User: The target is a Campylobacter restriction endonuclease type IV Mrr domain-containing protein.

Target sequence: MQEIKQENQVKTNQEKRVFGLAKSRKDNKESNYQKGRKYELYIKNFFENKEYKVYPKGYIEKRKDGGIDLIAYKNNEMALIQCKNWTNPPKQKELKVFVINCDLYINQNKDKIKDKTIRKLFITSNSKQDYGVKCFLEEYNKQNDIKIEYIIINTED

Starting minibinder: MRIIRFPPRPDGSTVVLKRERFAPDTYEVSVKLRDADGNPLRTVIRLLPREEARRYFAYLARVLA

Predicted structure:
Amino acid sequence: MQEIKQENQVKTNQEKRVFGLAKSRKDNKESNYQKGRKYELYIKNFFENKEYKVYPKGYIEKRKDGGIDLIAYKNNEMALIQCKNWTNPPKQKELKVFVINCDLYINQNKDKIKDKTIRKLFITSNSKQDYGVKCFLEEYNKQNDIKIEYIIINTED
Amino acid sequence: MRIIRFPPRPDGSTVVLKRERFAPDTYEVSVKLRDADGNPLRTVIRLLPREEARRYFAYLARVLA
Repeated sequence: MQEIKQENQVKTNQEKRVFGLAKSRKDNKESNYQKGRKYELYIKNFFENKEYKVYPKGYIEKRKDGGIDLIAYKNNEMALIQCKNWTNPPKQKELKVFVINCDLYINQNKDKIKDKTIRKLFITSNSKQDYGVKCFLEEYNKQNDIKIEYIIINTED
Repeated sequence: MRIIRFPPRPDGSTVVLKRERFAPDTYEVSVKLRDADGNPLRTVIRLLPREEARRYFAYLARVLA
């Protein structure tokens, strides 16, 4: 009896190559858009590996719903996620915008999110947390029931 | 494989080391820091091979002691 690690996905991989932009340009700078999209996919896979079901909202809706990149579901939990893969640490303005977008989503989707435990996850690859962000988090989380979780996940280790 | 935690800290901050089951030889080291009111402040999550994960966990034990 021989157990072979699957190869039944070869045809699907070929279809992915057809969709890929295999343009061999020498870009010193992989675009900020491409870096951001790669990070979003990494975070999506990170949560999927923890048995979350993940909706890639930003990619599918082309940011028409304002600033939430992913929505992750597991059990009764619903996580609203924004991902930042920036050279510099995000500033408090980015968190303020994120929270506004989360609150808009929650208000517009009350029936859908009734009885769910909502999480607001701001995820960044930069290992430093700006001081203004620290101050904002302390103030916001003291005053609000749904906290912001500032999560550092660095992919370049 | 078991989960290893620091003893509970008064502010609720935690450091956890656990094996990730989705890949061989992969361990998650997470540190969750809380502010003086016990609210979340910063979480750092690293996925590392066994040796690196143990060194990072030991480093966190010293820094947060």

All structures and binding effects here are predictions, and nothing has been measured.

What does R2E do? The binder's R2, on its first strand, has no lasting contact with the target.

Model: Predicted binding is about the same, so the starting design remains the current lead. E2 also stays clear of the target, which may explain why reversing its charge matters so little. Elsewhere, binder R21 gains a salt bridge to target E51.

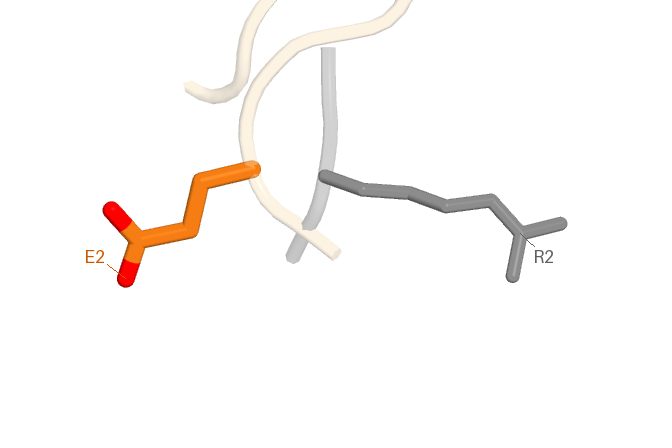
R2E is shown with no target residue nearby; close-ups use gray for old side chains, orange for new ones and blue for the target. Throughout, dashed lines are the polar contacts of just the one model drawn; the description keeps to bonds found in a majority of the models.

User: What about R42P? R42, on the binder's fourth strand, rests against target Q129 and I152.

Model: This variant is predicted to bind much worse. P42 keeps both neighbors and adds target Y150, but the binder shifts, and its N39 and P40 lose their hydrogen bonds to target N141. New salt bridges elsewhere don't compensate. Proline probably distorts a strand that pairs with the target's backbone.

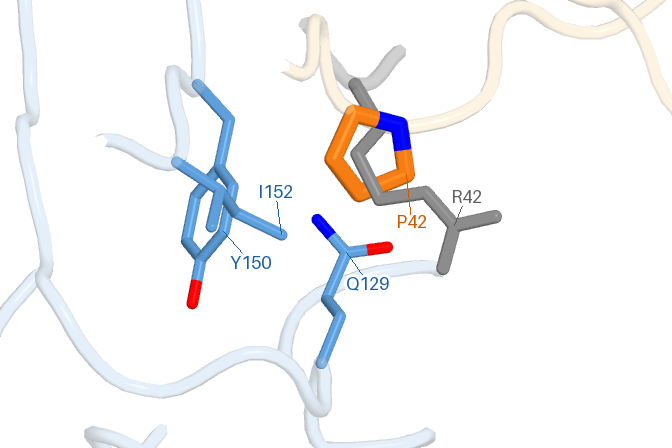
R42P is shown with target Q129, Y150 and I152.

User: And D37E, P40H and L41K? D37 forms a salt bridge with target K142. P40 lies against target K147 and E149, and L41 against K134 and E138, while their backbones hydrogen-bond to N141 and Q129, respectively.

Model: The result is a much poorer predicted binder, with no reliable placement on the target. Losing proline's rigidity or putting lysine near target K134 could hurt, but the effects can't be separated.

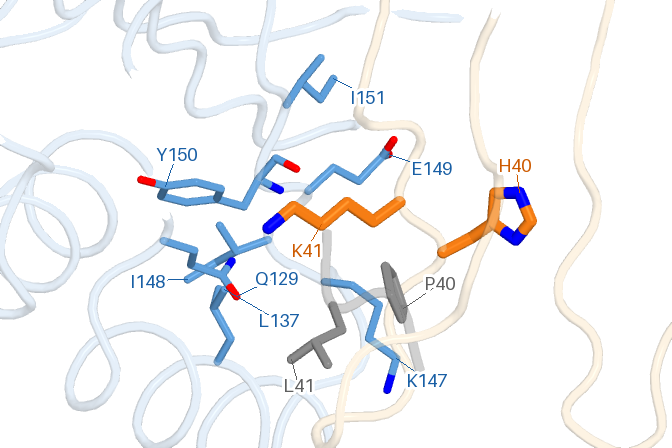
L41K and P40H are overlaid on the lead's pose near target Q129, L137, K147 and E149.

User: How about R2K, R42M and L60E? Of the original residues, only R42 holds a contact, with target Q129 and I152.

Model: Together they are predicted to bind much worse. The binder sits in a different orientation, with M42 against target F46 and neither K2 nor E60 engaged. The original strand pairing may be disrupted, though no single replacement can be blamed.

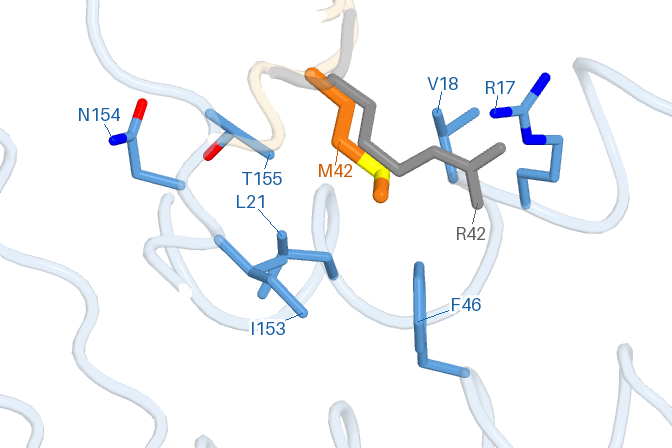
R42M is shown in the variant's pose near target L21, F46 and I153.

User: What happens with F22Y, N39Q and T43Y? F22 touches target N49, and N39 hydrogen-bonds to target N141 and K147. T43 pairs its backbone with target Y150 and I152 and sits against I151.

Model: This one is predicted to bind far worse, and its position is uncertain. All three side chains grow, so crowding at the interface is a plausible cause.

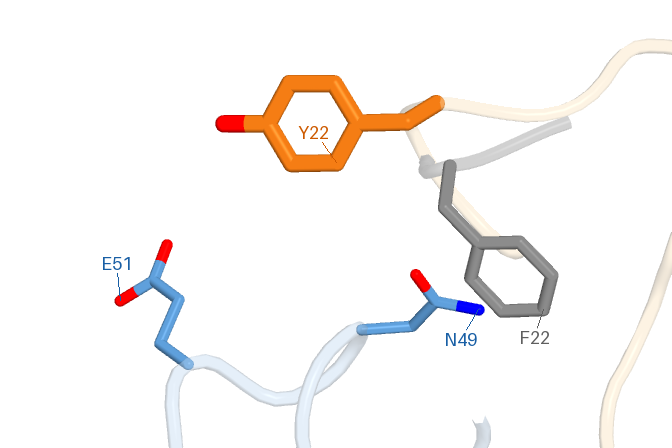
F22Y is overlaid on the lead's pose beside target N49 and E51.

User: Consider R5P, R42I and L47Y. R5 makes no regular contact, R42 meets target Q129 and I152, and L47 leans on target F46.

Model: They give a far poorer predicted binder. It docks differently, with I42 against target I100 and both P5 and Y47 out of contact. Proline might disturb the binder's first strand, but either change on the fourth could also be responsible.

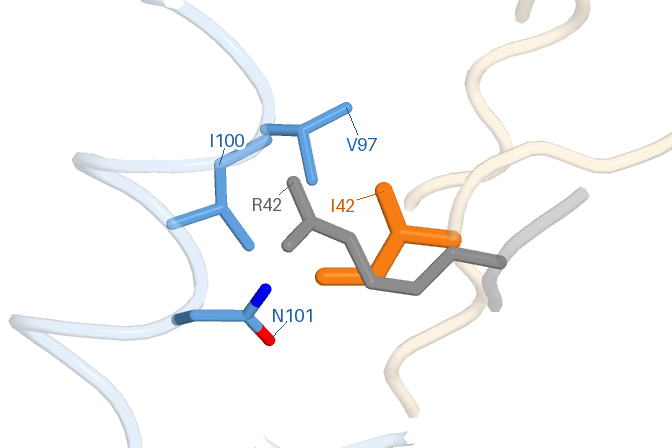
R42I is shown in the variant's pose with target V97, I100 and N101.

User: What about E20Y alone? E20, on the second strand, only grazes target K50.

Model: It is predicted to bind much worse, even though Y20 gains a hydrogen bond to target N49. The contacts don't explain such a large drop. Losing a negative charge near K50 may contribute.

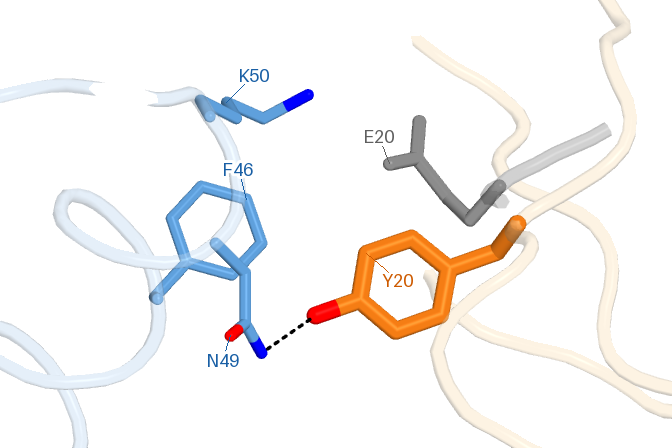
E20Y is shown with target F46, N49 and K50.

User: And E28D, L47M and L48H? E28 forms a salt bridge with target K50, L47 touches target F46, and L48 just brushes target D157.

Model: The variant is a much poorer predicted binder and has no dependable docking position. The shorter aspartate may struggle to reach K50, although the two leucine replacements cloud that reading.

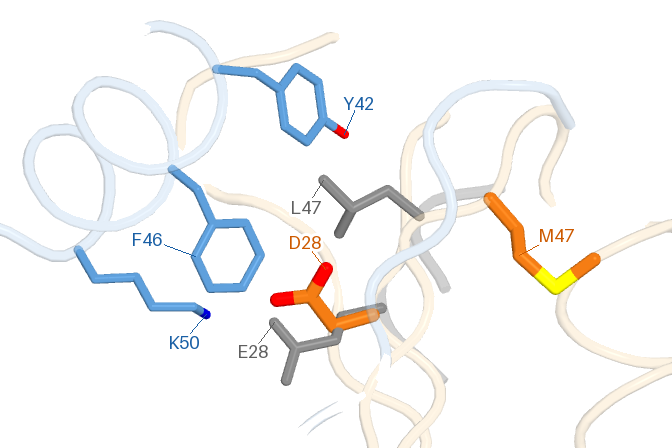
L47M and E28D are overlaid on the lead's pose near target Y42, F46 and K50.

User: What if R42M and L47Y come with Y56N? R42 contacts target Q129 and I152, and L47 contacts F46. Y56, in the binder's helix, has no stable target partner.

Model: That combination is predicted to bind worse. The binder shifts, yet M42 and Y47 keep the same partners and N56 still has none. The contacts offer no clear explanation.

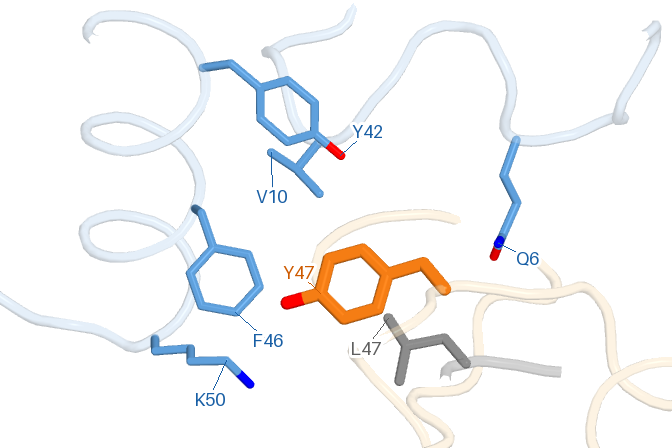
L47Y is shown with target Y42, F46 and K50.

User: How do P40K, R42E and V44A fare? P40 engages target N141, K147 and E149. R42 and V44 both lie against target I152, and R42 also reaches Q129.

Model: They are predicted to bind far worse, with no trustworthy bound arrangement. Alanine offers I152 less nonpolar surface, and lysine loosens the loop leading into the strand, so several things may go awry at once.

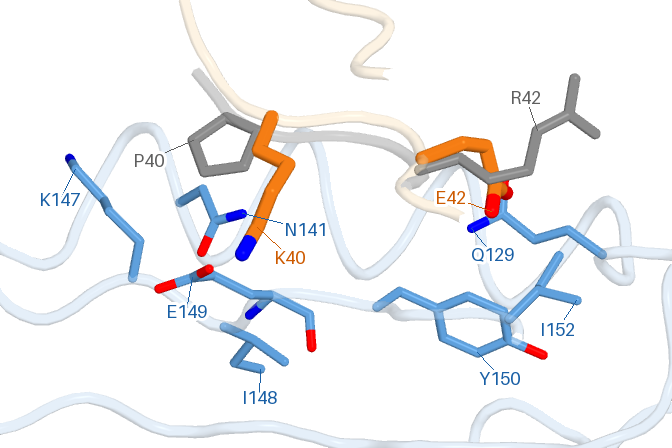
R42E and P40K are overlaid on the lead's pose near target Q129, K147, E149 and I152.

User: What does R42E do by itself, where arginine lies along target Q129 and I152?

Model: It too is a much poorer predicted binder that can't be placed reliably. This replacement alone is therefore enough for a large loss. Glutamate is shorter and oppositely charged, and either difference could matter.

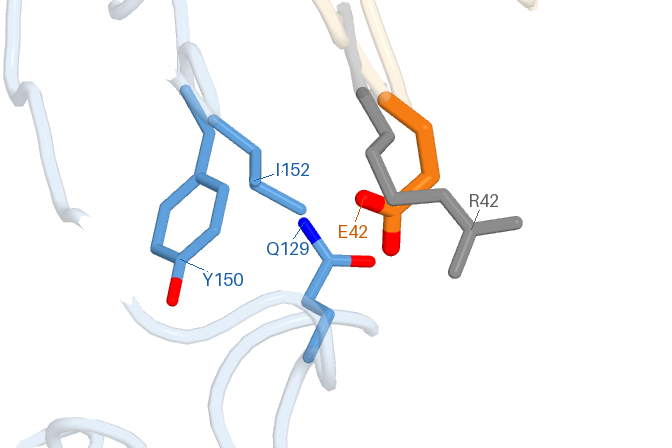
R42E is overlaid on the lead's pose with target Q129, Y150 and I152.

User: And R42M alone, at that same contact with target Q129 and I152?

Model: Again the variant is predicted to bind much worse, and its placement is unresolved. A long nonpolar chain seems insufficient, so arginine's charged, hydrogen-bonding tip may matter. Methionine does keep these contacts alongside L47Y and Y56N, however, so the reason remains uncertain.

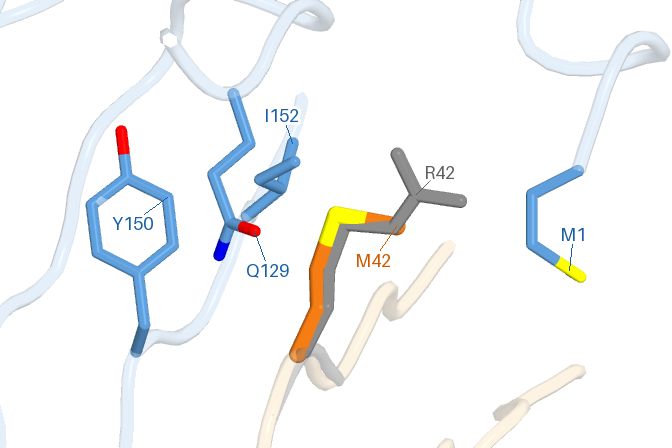
R42M is shown with target Q129, Y150 and I152.

User: What about K18R? K18, on the second strand, sits near another positive charge, target K50.

Model: It is predicted to bind about as well, and the current lead stands. The binder moves somewhat, but R18 remains close to K50, so any repulsion presumably persists.

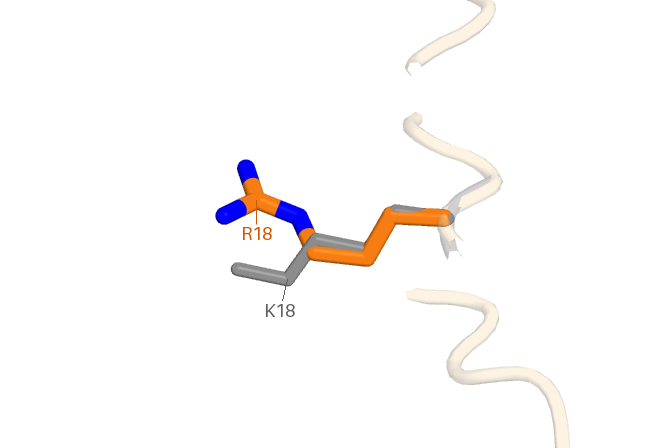
K18R is shown in the variant's pose, with no target residue close enough to draw.

User: And N39S, P40T and L41H? N39 and P40 both hydrogen-bond to target N141 and contact K147. L41 bonds to target Q129 through its backbone and rests on K134 and E138.

Model: These make a far poorer predicted binder with no settled position. Serine's shorter reach, the loss of proline and a more polar residue at 41 could each weaken the junction between loop and strand.

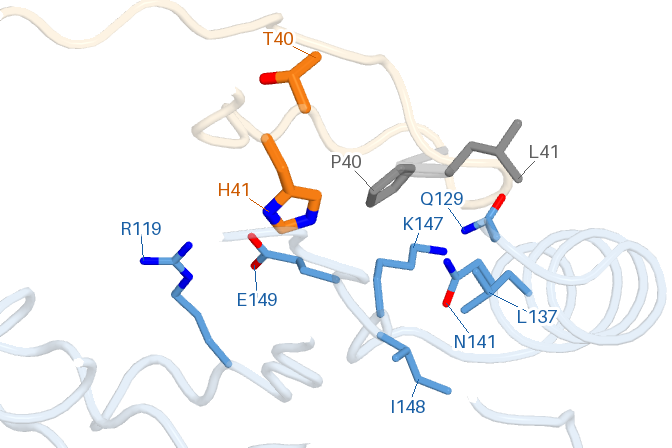
L41H and P40T are overlaid on the lead's pose near target Q129, L137, N141 and K147.

User: What does L60I do? L60 is in the binder's helix and has no persistent target contact.

Model: It is predicted to bind better and becomes the current lead. I60 doesn't engage the target either, and binder L47 loses its contact with target F46, so the contacts don't account for the gain. Isoleucine's different branching may adjust the binder's internal packing.

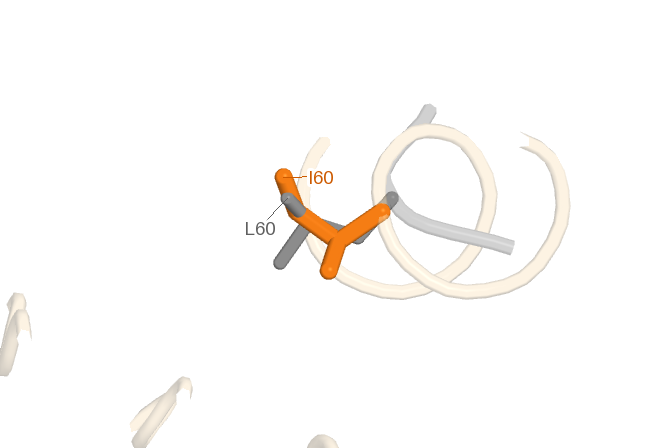
L60I is shown in the variant's pose, with no target residue close enough to draw.

User: What about adding S13R, V29I and A36E? S13 and A36 are in loops and V29 is on the third strand, all without regular target contacts.

Model: This is a better predicted binder, and all three join L60I in the current lead. R13 forms a salt bridge with target E138, despite lying near the positive K134. E36 forms one with target K142, while I29 makes no contact.

As the binder shifts, its D35 also pairs with K142, and its F22 and E28 meet target F46. Binder K18 moves away from target K50, and binder L41 leaves target K134. Better charge matching probably helps, but no replacement can be credited individually.

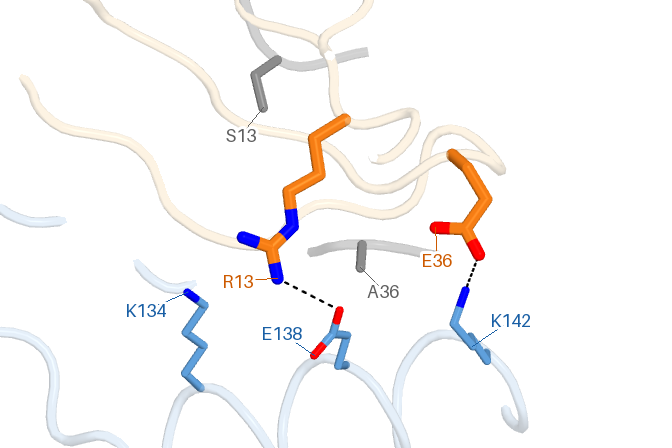
S13R and A36E are shown in the variant's pose with target K134, E138 and K142.

User: How about E28K, N39S and V44T on that lead? E28 touches target F46 and pairs with K50, N39 hydrogen-bonds to target N141 and K147, and V44 lies against target I152.

Model: The variant is predicted to bind much worse, with no convincing placement. K28 would face a like charge at K50, S39 may fall short of its partners, and T44 brings a hydroxyl to a nonpolar contact. Any of these could contribute.

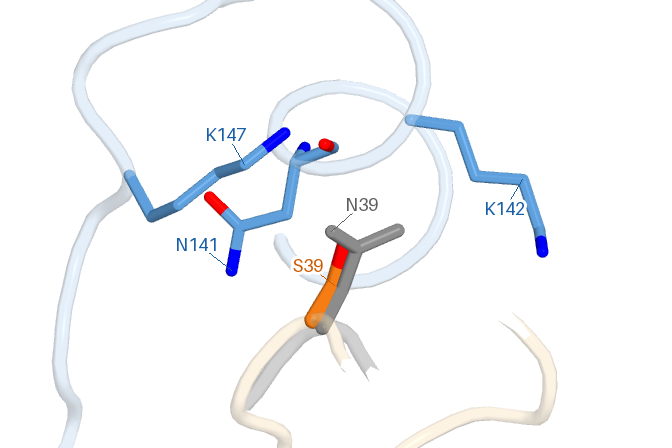
N39S is overlaid on the lead's pose with target N141, K142 and K147.

User: And P40V, I45M and Y56V? P40 meets target N141, K147 and E149. I45 nestles among target F46, I151 and I153 and pairs its backbone with I152. Y56 has no consistent contact.

Model: They yield a far poorer predicted binder. It takes up another position, with V40 against target N49, M45 against the target's L41, K44 and N45, and V56 unengaged. Replacing rigid proline and branched isoleucine may undermine the strand pairing, though Y56V could also affect the fold.

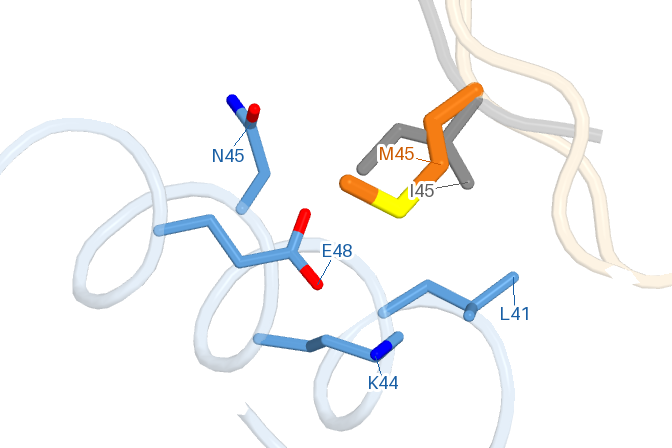
I45M is shown in the variant's pose with the target's L41, K44, N45 and E48.

User: What about F22S? In the current lead, F22 lies against target F46, N49 and K50.

Model: It is predicted to bind worse, so the lead is unchanged. S22 only skims N49, and the small polar side chain probably can't replace the ring's broad contact with this helix.

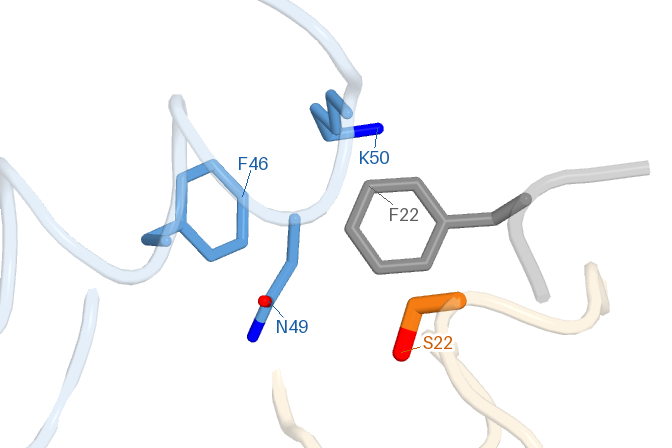
F22S is shown with target F46, N49 and K50.

User: Which design is best overall, and what does this target want?

Model: The best carries S13R, V29I, A36E and L60I and is predicted to bind far better than the start. In its confidently modelled interface, binder L47 again touches target F46, and binder R46 forms a salt bridge with target D157.

Final sequence: MRIIRFPPRPDGRTVVLKRERFAPDTYEISVKLRDEDGNPLRTVIRLLPREEARRYFAYIARVLA

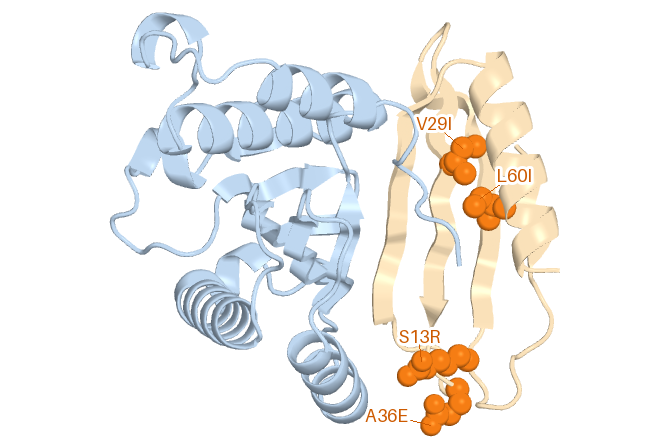
The final complex shows the target in pale blue, the binder in pale orange and the changed side chains as orange spheres.

The predictions favor a binder strand whose T43 and I45 pair backbones with the target's Y150 to I152 stretch. Along it, they favor arginine at 42 and nonpolar residues at 41, 44, 45 and 47, entered through a loop with hydrogen-bonding N39 and rigid P40. Apart from R42, these preferences rest on contacts and combined replacements.

Around that strand, they favor a large nonpolar ring at binder position 22 against target F46, and complementary charges: binder E28 for target K50, acidic residues at 35 to 37 for target K142, and R13 for target E138. Isoleucine at 60 is also preferred, although it makes no direct contact.

The predictions argue against replacing binder R42, putting tyrosine at 20, shrinking F22 to serine, or changing several interface residues at once.